# Computed effects of single changes in a minibinder against a bacterial isoprenyl transferase

Target, isoprenyl transferase (possibly one domain of it): MTKLKIPSHIAIIMDGNGRWAKKRMLPRTIGHNAGVKALKRTIKIAYEIGVKHLSVYVFSTENWKRPKPEVDFLMSILNNIIEKEVKELNDYGVKVKFCGEISELSPSLQDKINWAEEFTKKNNKLHLNLLVNYGSRKEIVSAVQQLIKEGCQNITEEEISSHLYTKESPDPELIIRTGGDNRLSNFMLWQGAYSEIWVTKQYWPDFNRKILMKAIEDFSGRDRRFGGLNE

Starting minibinder, 87 residues: MTRDPEHQLSPLALLVLAYMMADDDDPYPPQSEAESAEFRAMIRDAVREAEDLSEENRDIFIRILARFARYNGDPLTEDEIRALLDR

Here is the predicted structure of the unmutated complex.
Amino acid sequence: MTKLKIPSHIAIIMDGNGRWAKKRMLPRTIGHNAGVKALKRTIKIAYEIGVKHLSVYVFSTENWKRPKPEVDFLMSILNNIIEKEVKELNDYGVKVKFCGEISELSPSLQDKINWAEEFTKKNNKLHLNLLVNYGSRKEIVSAVQQLIKEGCQNITEEEISSHLYTKESPDPELIIRTGGDNRLSNFMLWQGAYSEIWVTKQYWPDFNRKILMKAIEDFSGRDRRFGGLNE
Amino acid sequence: MTRDPEHQLSPLALLVLAYMMADDDDPYPPQSEAESAEFRAMIRDAVREAEDLSEENRDIFIRILARFARYNGDPLTEDEIRALLDR
């Protein structure tokens, strides 16, 4: 009866990998591997249902900023896997963007990021924003600093929005958090000013089509209730 | 029956990928004996993949594996990991 409104941009805080593993008496590392599988699954589902932009919070971790010898070693192990995954995304028509303070990362990581963005740049079926070394407060400061360097005398909301790491995507209509915590954790504070927020107690590795569609149904119902009438 | 390509990722690559995706804010109590046994099996498999490391890369690998152990709440020490690499 009621037509579902598919959000153009969904943003996700992927939480609960460790707790998923602990509940199963498994090492934490296995939980994170299951979380990667859930991410790959979610990207495919988003493409299939017509979501245009998907943003995922790879929490601000020091792992991306480790000393050059460690990062180089880690990248030597992951290089072929990263290339395979990016080529797979490219085959789906996914455009990959890394959003965050990329210049703070090691040169070898920056080179790989640049390669992945360049390799997928022509795609437009799904825009995937990977928020890495990301903090919303720092994002806003960076946008203002850019505007100052450009000689802007009167900063507007539109000018800030056009200088965010995520400037190539519209604001998310729906922000999802798994793992049960009801907070944003410095995630897309500017872009999410009007977002519906949907929290589930399900851990990220359990996230699937059924849960995503539940979030979209709830989003569509909220919009319908307020969309044409004053209460 | 053919294996899913995802099931063919190397043990070392799986550990490194999980490490890069880690969320330090996600609580995980210290590992039980059974969880440690499973984790240590993963470490042994990863060690078998890391053949012929230079002395510098060997030290880096030991430090990374010790960090993996601490992240998982496993008491495995650098010396114990070094012994695994030395056989």
């Amino acid at each position: 009866m009621t037509k579902l409104k598919i959000p153009s941009h969904i943003a996700i805080i992927m939480d609960g990998n460790g707790r998923w593993a602990k509940k199963r008496m498994l090492p934490r590392t296995i939980g994170h591997n299951a979380g990667v599988k859930a991410l790959k699954r979610t990207i495919k589902i988003a493409y299939e249902i017509g979501v245009k932009h998907l943003s995922v919070y790879v929490f601000s971790t020091e792992n991306w900023k480790r000393p050059k010898p460690e990062v180089d070693f880690l990248m030597s192990i992951l290089n072929n896997i990263i290339e395979k995954e990016v080529k797979e995304l490219n085959d789906y028509g996914v455009k990959v963007k890394f959003c965050g303070e990329i210049s703070e990362l090691s040169p070898s990581l920056q080179d790989k990021i640049n390669w992945a963005e360049e390799f997928t740049k022509k795609n437009n079926k799904l825009h995937l924003n990977l928020l890495v070394n990301y903090g919303s407060r720092k994002e806003i400061v960076s946008a203002v600093q850019q505007l100052i360097k450009e000689g802007c005398q009167n900063i507007t909301e539109e000018e800030i929005s056009s200088h965010l790491y995520t400037k190539e995507s519209p604001d998310p209509e729906l922000i999802i958090r798994t793992g049960g915590d009801n907070r944003l954790s410095n995630f897309m504070l500017w872009q999410g000013a009007y977002s519906e927020i949907w929290v589930t107690k399900q851990y990220w590795p359990d996230f699937n089509r059924k849960i995503l569609m539940k979030a979209i149904e709830d989003f569509s119902g909220r919009d319908r209730r307020f969309g044409g009438l004053n209460e | 029956m053919t294996r899913d390509p995802e099931h063919q990722l190397s043990p070392l690559a799986l550990l490194v990928l999980a490490y890069m995706m880690a969320d330090d804010d996600d609580p995980y109590p210290p590992q039980s004996e059974a969880e440690s046994a499973e984790f240590r099996a993963m470490i042994r498999d990863a060690v078998r993949e890391a053949e012929d490391l230079s002395e510098e890369n060997r030290d880096i690998f030991i430090r990374i594996l010790a960090r993996f152990a601490r992240y998982n709440g496993d008491p495995l020490t650098e010396d114990e990991i070094r012994a695994l690499l030395d056989r």

## The site

Isoprenyl transferases build long isoprenoid chains from small units. The modelled site on this one was mostly helical. Target residues Phe73, Leu74, Ile77 and Ile81 formed an apolar stretch, with Val36 and Phe59 nearby. Around Lys22, Met25, Leu26, Pro27 and Arg28, the surface mixed charge with exposed backbone.

The starting binder met the apolar stretch with helix 1 (Leu12, Val16, Tyr19) and helix 3 (Ile60, Phe61, Ile64). Its loop residue Tyr28 and helix 2 residues Glu35 and Phe39 covered the target's Lys22 to Arg28 segment.

Structures and binding effects alike were computed: every outcome below came from a structure prediction model's scoring of the interface, and none was measured.

## Ala22→Glu

The Ala22→Glu mutant was expected to be a weaker binder than the starting design, which remained the working design. Ala22 sat in the loop after helix 1, where its small side chain only grazed the target's His32 and Asn63. The glutamate that replaced it was not placed with confidence. The contacts do not explain the loss, although a longer, charged side chain may simply have been hard to accommodate there.

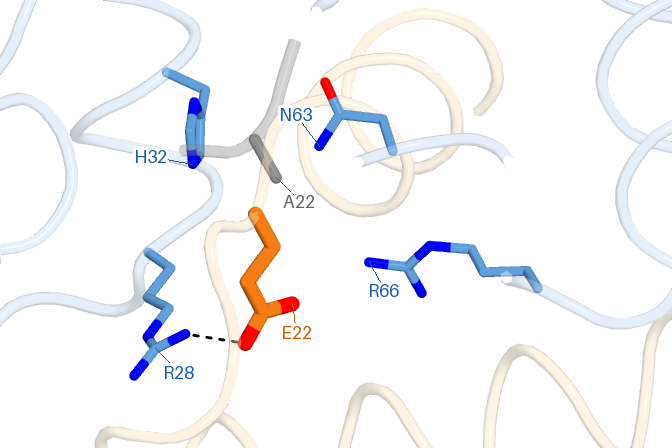
Ala22→Glu near the target's Arg28, His32, Asn63 and Arg66, with the old side chain in gray, the new one in orange and target residues in blue. These views use one predicted model apiece and draw its polar contacts as dashes; the text counts only contacts that most of the models share.

## Tyr19→Val

With Tyr19→Val, the modelled interface improved, and this mutant became the working design. Tyr19, on helix 1, had packed against Asn63, Arg66 and Leu74 of the target and hydrogen-bonded to Asn63 and Arg66. Val19 kept only the packing on Leu74. Elsewhere, the backbone of binder Ala22 gained a hydrogen bond to Asn63, while Tyr28 lost one to the backbone of Arg28. The gain came despite fewer polar contacts, so a compact apolar side chain was probably adequate beside Leu74; the contacts do not fully explain the improvement.

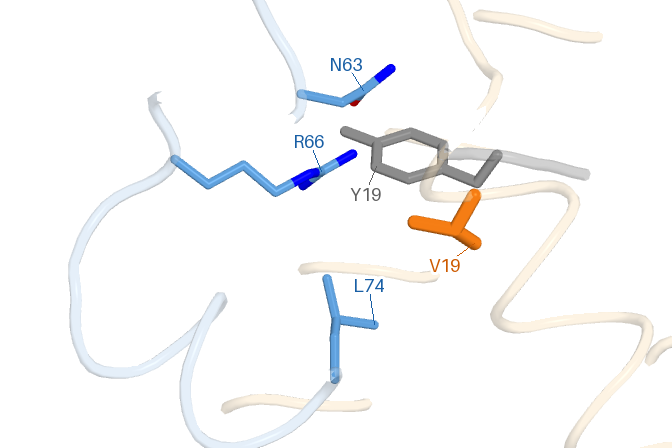
Tyr19→Val beside the target's Asn63, Arg66 and Leu74.

## Phe39→Ala

The Phe39→Ala mutant was predicted to be a much weaker binder, and the working design stayed as it was. Phe39, on helix 2, had packed against the target's Pro27. Alanine had no confidently placed contact. The likely reason is lost apolar surface: alanine is too small to replace the broad aromatic ring over Pro27.

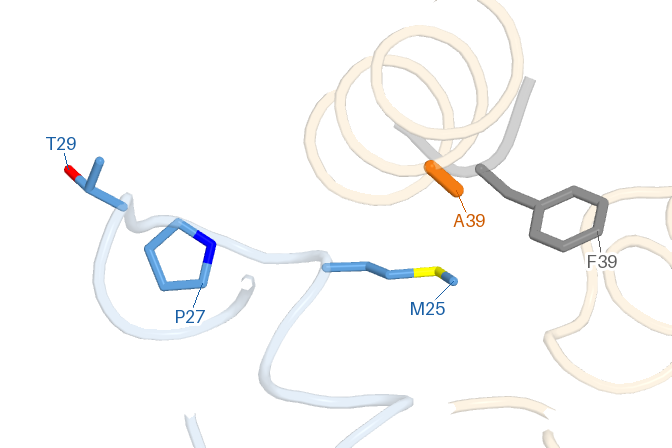
Phe39→Ala near the target's Met25, Pro27 and Thr29.

## Glu35→Gln

Glu35→Gln left the predicted binding about level, and the change was not kept. From helix 2, Glu35 had formed a salt bridge with the target's Lys22 while packing on Met25 and Leu26. Gln35 kept the packing and, in place of the salt bridge, its side chain hydrogen-bonded to the backbone of Leu26. One polar contact seems to have made up for the other.

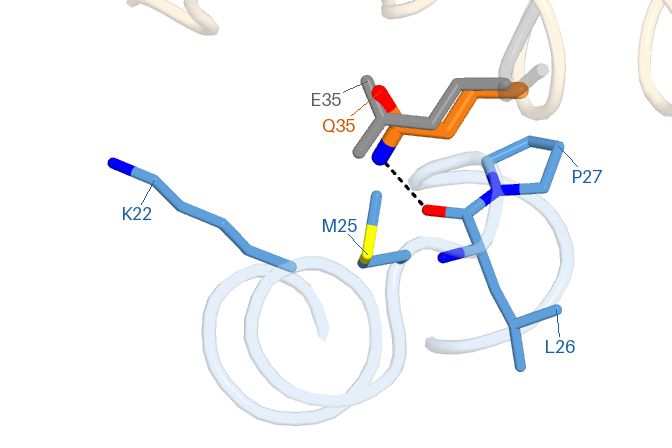
Glu35→Gln facing the target's Lys22, Met25, Leu26 and Pro27.

## Ala13→Glu

The Ala13→Glu mutant was expected to be a stronger binder, and it became the working design, now carrying Val19 and Glu13. Ala13, on helix 1, had packed on the target's Ile81 alone. Glu13 still packed there, reached Lys84 as well, and formed a salt bridge with it. Some packing was lost nearby, where Val16 and Leu17 no longer touched Leu78. Pairing a negative side chain with the positive Lys84 is the most plausible source of the gain.

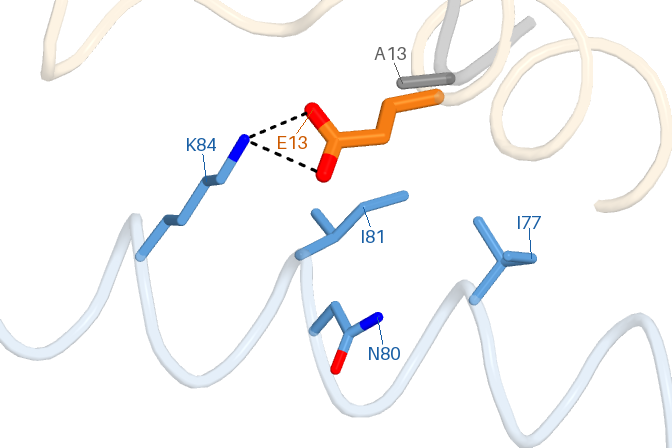
Ala13→Glu near the target's Ile77, Asn80, Ile81 and Lys84.

## Leu17→Ile

For Leu17→Ile, the modelled interface was essentially unchanged, and leucine was retained. Leu17, on helix 1, had packed against the target's Val36 and Phe59, whereas Ile17 packed on Ile81. These side chains are equally apolar and similar in size, which may be why one set of apolar contacts could stand in for the other.

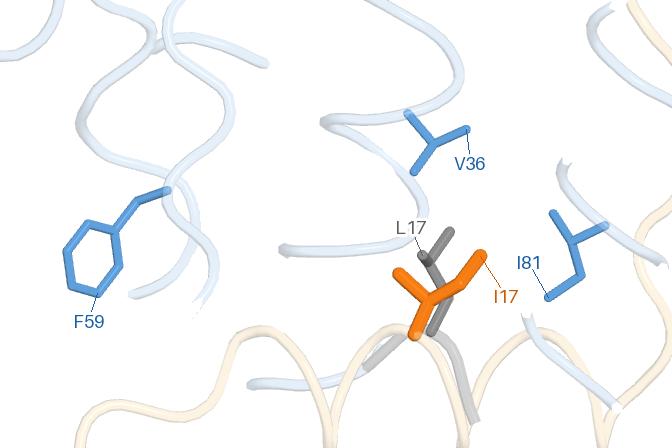
Leu17→Ile among the target's Val36, Phe59 and Ile81.

## Glu35→Gln, on the Glu13 background

Tested again on the newer working design, Glu35→Gln once more gave a predicted binder of about equal strength, and Glu35 stayed. The exchange was the same as before: the salt bridge with the target's Lys22 gave way to a side-chain hydrogen bond to the backbone of Leu26, with packing on Met25 and Leu26 preserved. The repeat supports the inference that either polar group can serve here.

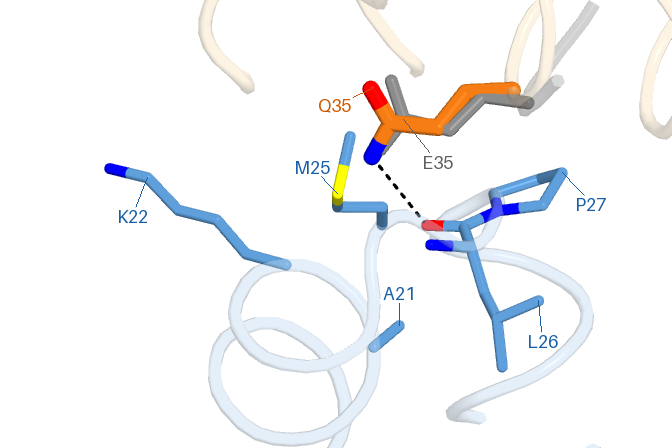
Glu35→Gln on the Glu13 background, with the target's Ala21, Lys22, Met25, Leu26 and Pro27.

## Ser32→Glu

The Ser32→Glu mutant saw its modelled interface deteriorate sharply, and it was set aside. Ser32 lay in the loop before helix 2 and made only marginal contact with the target's Met25; Glu32 held no lasting contact at all. Other binder residues shifted: Tyr28 lost its hydrogen bond to the backbone of Leu26, Glu35 its packing on Met25, and Ala18 its packing on Thr29. These losses accompany the poor result, but the contacts do not show how the change caused them.

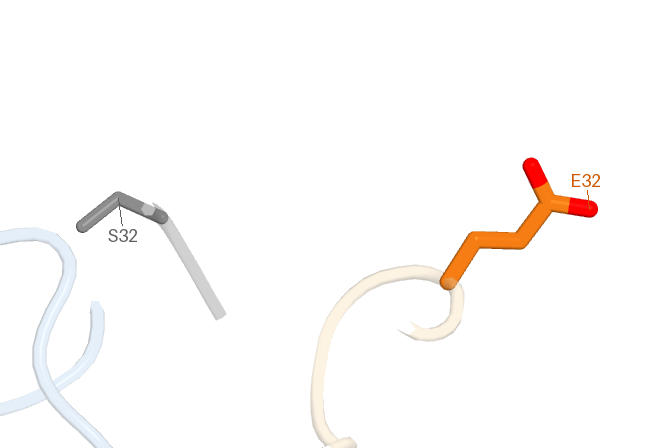
Ser32→Glu, with the old binder laid onto the new pose and no target residue close enough to be drawn.

## Leu85→Phe

Leu85→Phe made no appreciable difference to the predicted binding, and the working design was unaltered. Position 85 is on helix 4, near the end of the chain, and neither leucine nor phenylalanine had a steady contact with the target. A neutral result is what one would expect of a side chain away from the interface.

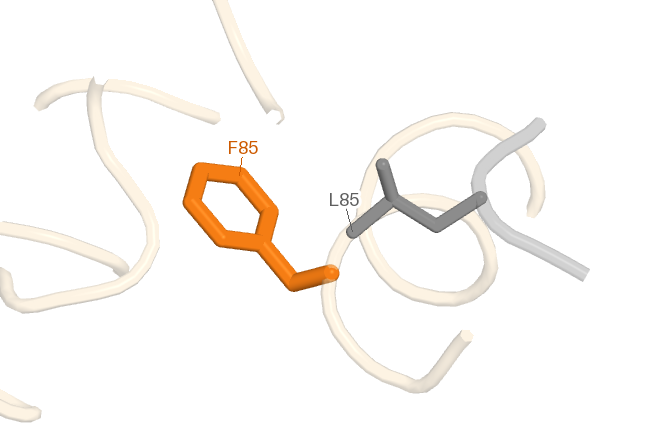
Leu85→Phe, with the old binder laid onto the new pose and no target residue close enough to be drawn.

## Phe61→Tyr

The Phe61→Tyr mutant was expected to be a far weaker binder, so Phe61 stayed. Both side chains, on helix 3, packed on the target's Phe73. The mutant even gained a salt bridge between binder Arg63 and target Glu70, though Val19 lost its packing on Leu74. Tyrosine differs from phenylalanine only by a polar hydroxyl, which may have been poorly tolerated in such apolar surroundings.

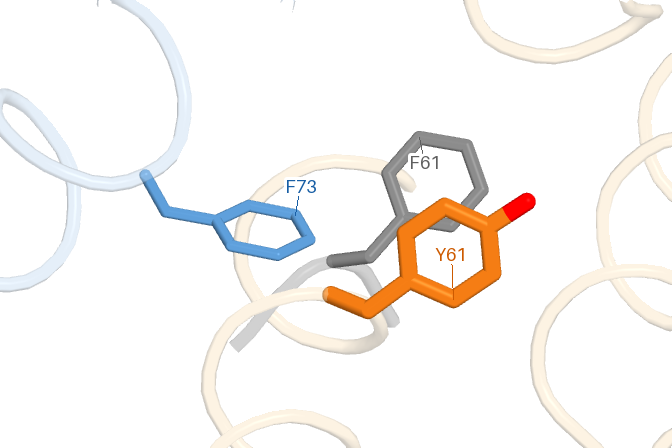
Phe61→Tyr against the target's Phe73.

## Leu9→Phe

With Leu9→Phe, the predicted binding held steady, and the change was not adopted. Leu9, in the loop before helix 1, had packed on the target's Ile81; Phe9 did so too and added Val36. Meanwhile, Leu53 and Ile64 of the binder lost their packing on Phe73. The larger ring's extra contact may have been offset by those losses.

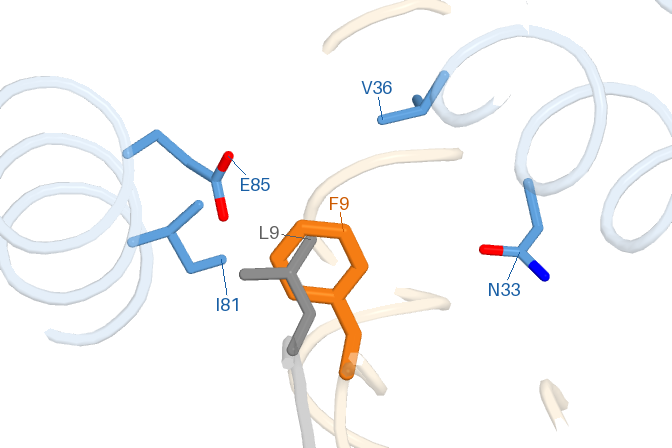
Leu9→Phe near the target's Asn33, Val36, Ile81 and Glu85.

## Leu17→Lys

The Leu17→Lys mutant was predicted to bind less well, and the working design kept Leu17. Lys17 formed a salt bridge with the target's Glu85 and packed on Val36 and Ile81, but the contact with Phe59 disappeared. Isoleucine had also given up Phe59 without a penalty, so that loss alone is a poor explanation. More likely, placing a charge in a largely apolar spot cost more than the salt bridge returned.

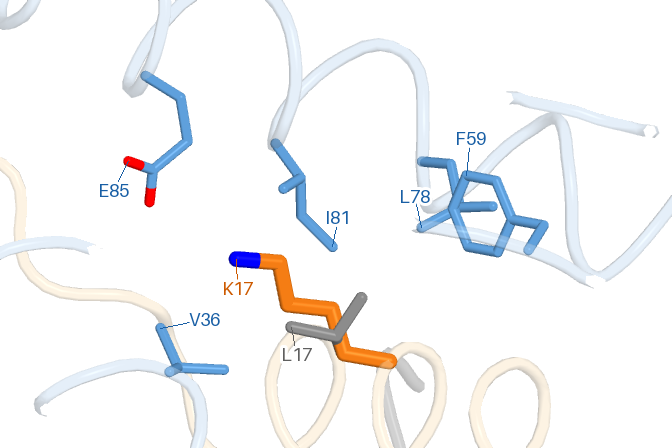
Leu17→Lys near the target's Val36, Phe59, Leu78, Ile81 and Glu85.

## Glu13→Pro

Glu13→Pro brought a severe deterioration of the modelled interface, and Glu13 was retained. Pro13 still packed on the target's Ile81 but could not keep the salt bridge with Lys84. Farther away, Tyr28 lost its hydrogen bond to the backbone of Leu26, and Met42 its packing on Ile30. The missing charge pair probably contributed, but the contacts do not account for so large a drop.

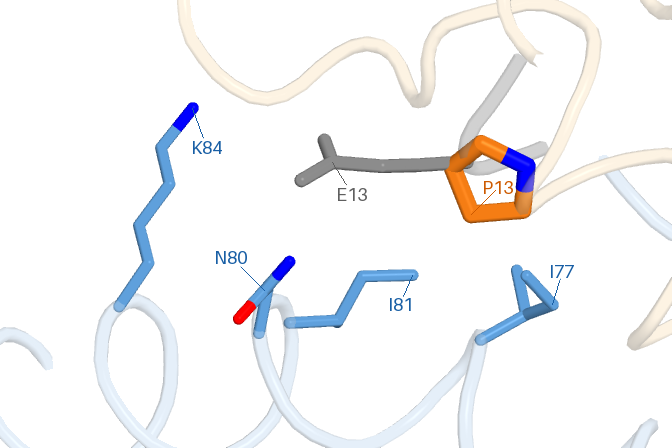
Glu13→Pro near the target's Ile77, Asn80, Ile81 and Lys84.

## Ile64→Ala

The Ile64→Ala mutant was expected to be a weaker binder, and it was not carried forward. On helix 3, Ile64 had packed on the target's Glu70, Phe73 and Leu74, while Ala64 reached only Glu70. Binder residues Leu12 and Phe61 picked up packing on Phe73 and Leu74 respectively, apparently without making good the loss. The smaller side chain most likely left too little apolar surface against these two residues.

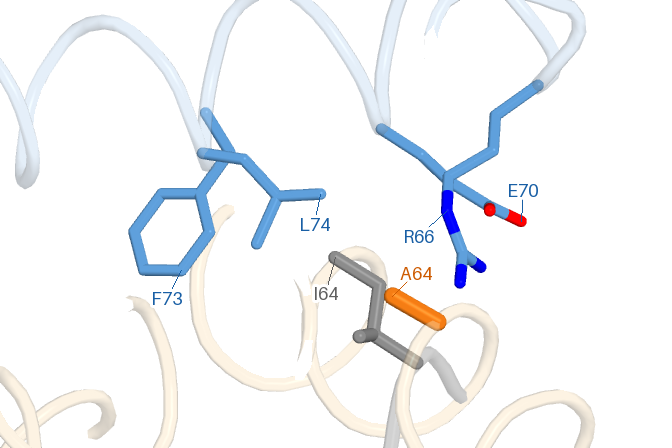
Ile64→Ala near the target's Arg66, Glu70, Phe73 and Leu74.

## Pro30→Val

Pro30→Val produced a predicted binder on a par with the working design, which was left as it was. Pro30, in the loop before helix 2, had just brushed the target's Lys22, and Val30 made no steady contact. With so little at stake at this position, a neutral outcome is unsurprising.

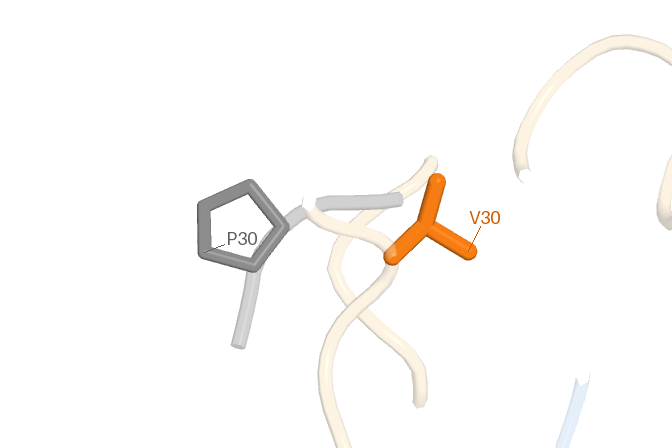
Pro30→Val, with no target residue close enough to be drawn.

## Glu35→Met

In the Glu35→Met mutant, the modelled interface became far worse, and Glu35 was kept. Met35 packed on the target's Met25 and Leu26 as glutamate had, but it lost the salt bridge with Lys22. Glutamine, which retained a polar contact, had been neutral twice. The comparison suggests that packing alone is not enough here and that a polar group is needed.

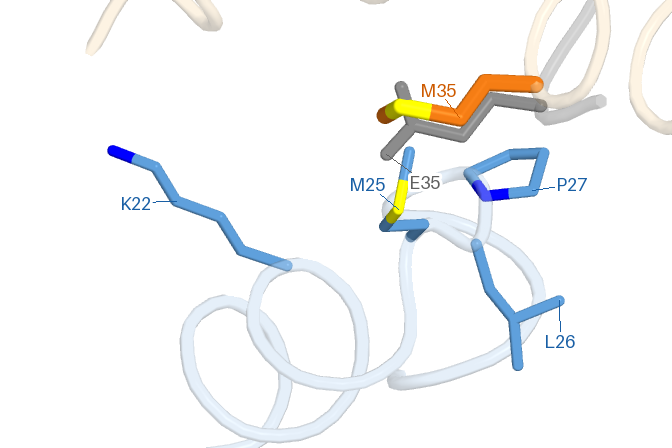
Glu35→Met facing the target's Lys22, Met25, Leu26 and Pro27.

## Tyr71→Arg

The Tyr71→Arg mutant was expected to be a stronger binder, and it became the working design. Both side chains, on helix 3, made only marginal contact with the target's Arg28, so the direct contacts offer no reason for the gain. Changes appeared elsewhere: the backbone of Ala18 hydrogen-bonded to His32, and Ala22 packed on Tyr57 and paired backbone to backbone with Val58. Val19 lost its packing on Leu74. Whether arginine caused these shifts is unclear.

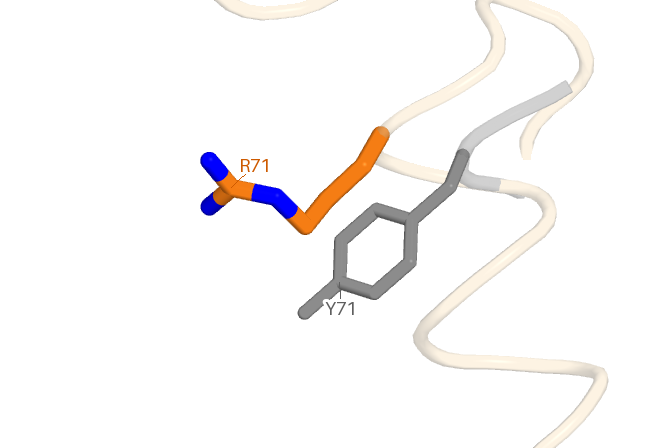
Tyr71→Arg, with no target residue close enough to be drawn.

## The final design

The best design overall carried Tyr19→Val, Ala13→Glu and Tyr71→Arg, and was predicted to be a far stronger binder than the starting one: MTRDPEHQLSPLELLVLAVMMADDDDPYPPQSEAESAEFRAMIRDAVREAEDLSEENRDIFIRILARFARRNGDPLTEDEIRALLDR

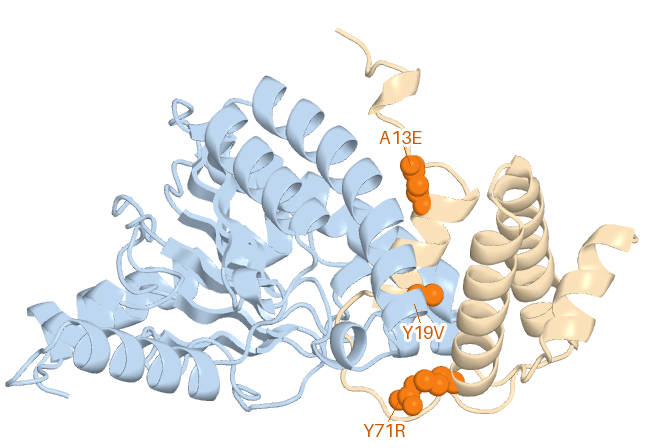
The whole final complex, with the target in pale blue, the binder in pale orange and the side chains that differ from the start as orange spheres.

## What this target wants from a binder

The predictions favor apolar side chains from helices 1 and 3 against the target's Phe73, Leu74 and Ile77. Position 61 favors phenylalanine over tyrosine, and position 64 needs more bulk than alanine. Position 17 accepts leucine or isoleucine but not lysine, even with a salt bridge available. On helix 2, position 39 needs a large apolar side chain such as phenylalanine over Pro27.

Polar groups help at particular points. Position 13 favors glutamate, probably for Lys84; alanine and proline both ranked lower. Position 35 suits glutamate or glutamine near Lys22 and Leu26, but not methionine. Glutamate is best avoided at loop positions 22 and 32. Valine at 19 and arginine at 71 were favored for reasons the contacts leave open, while positions 9, 30 and 85 tolerated the one substitution tried at each.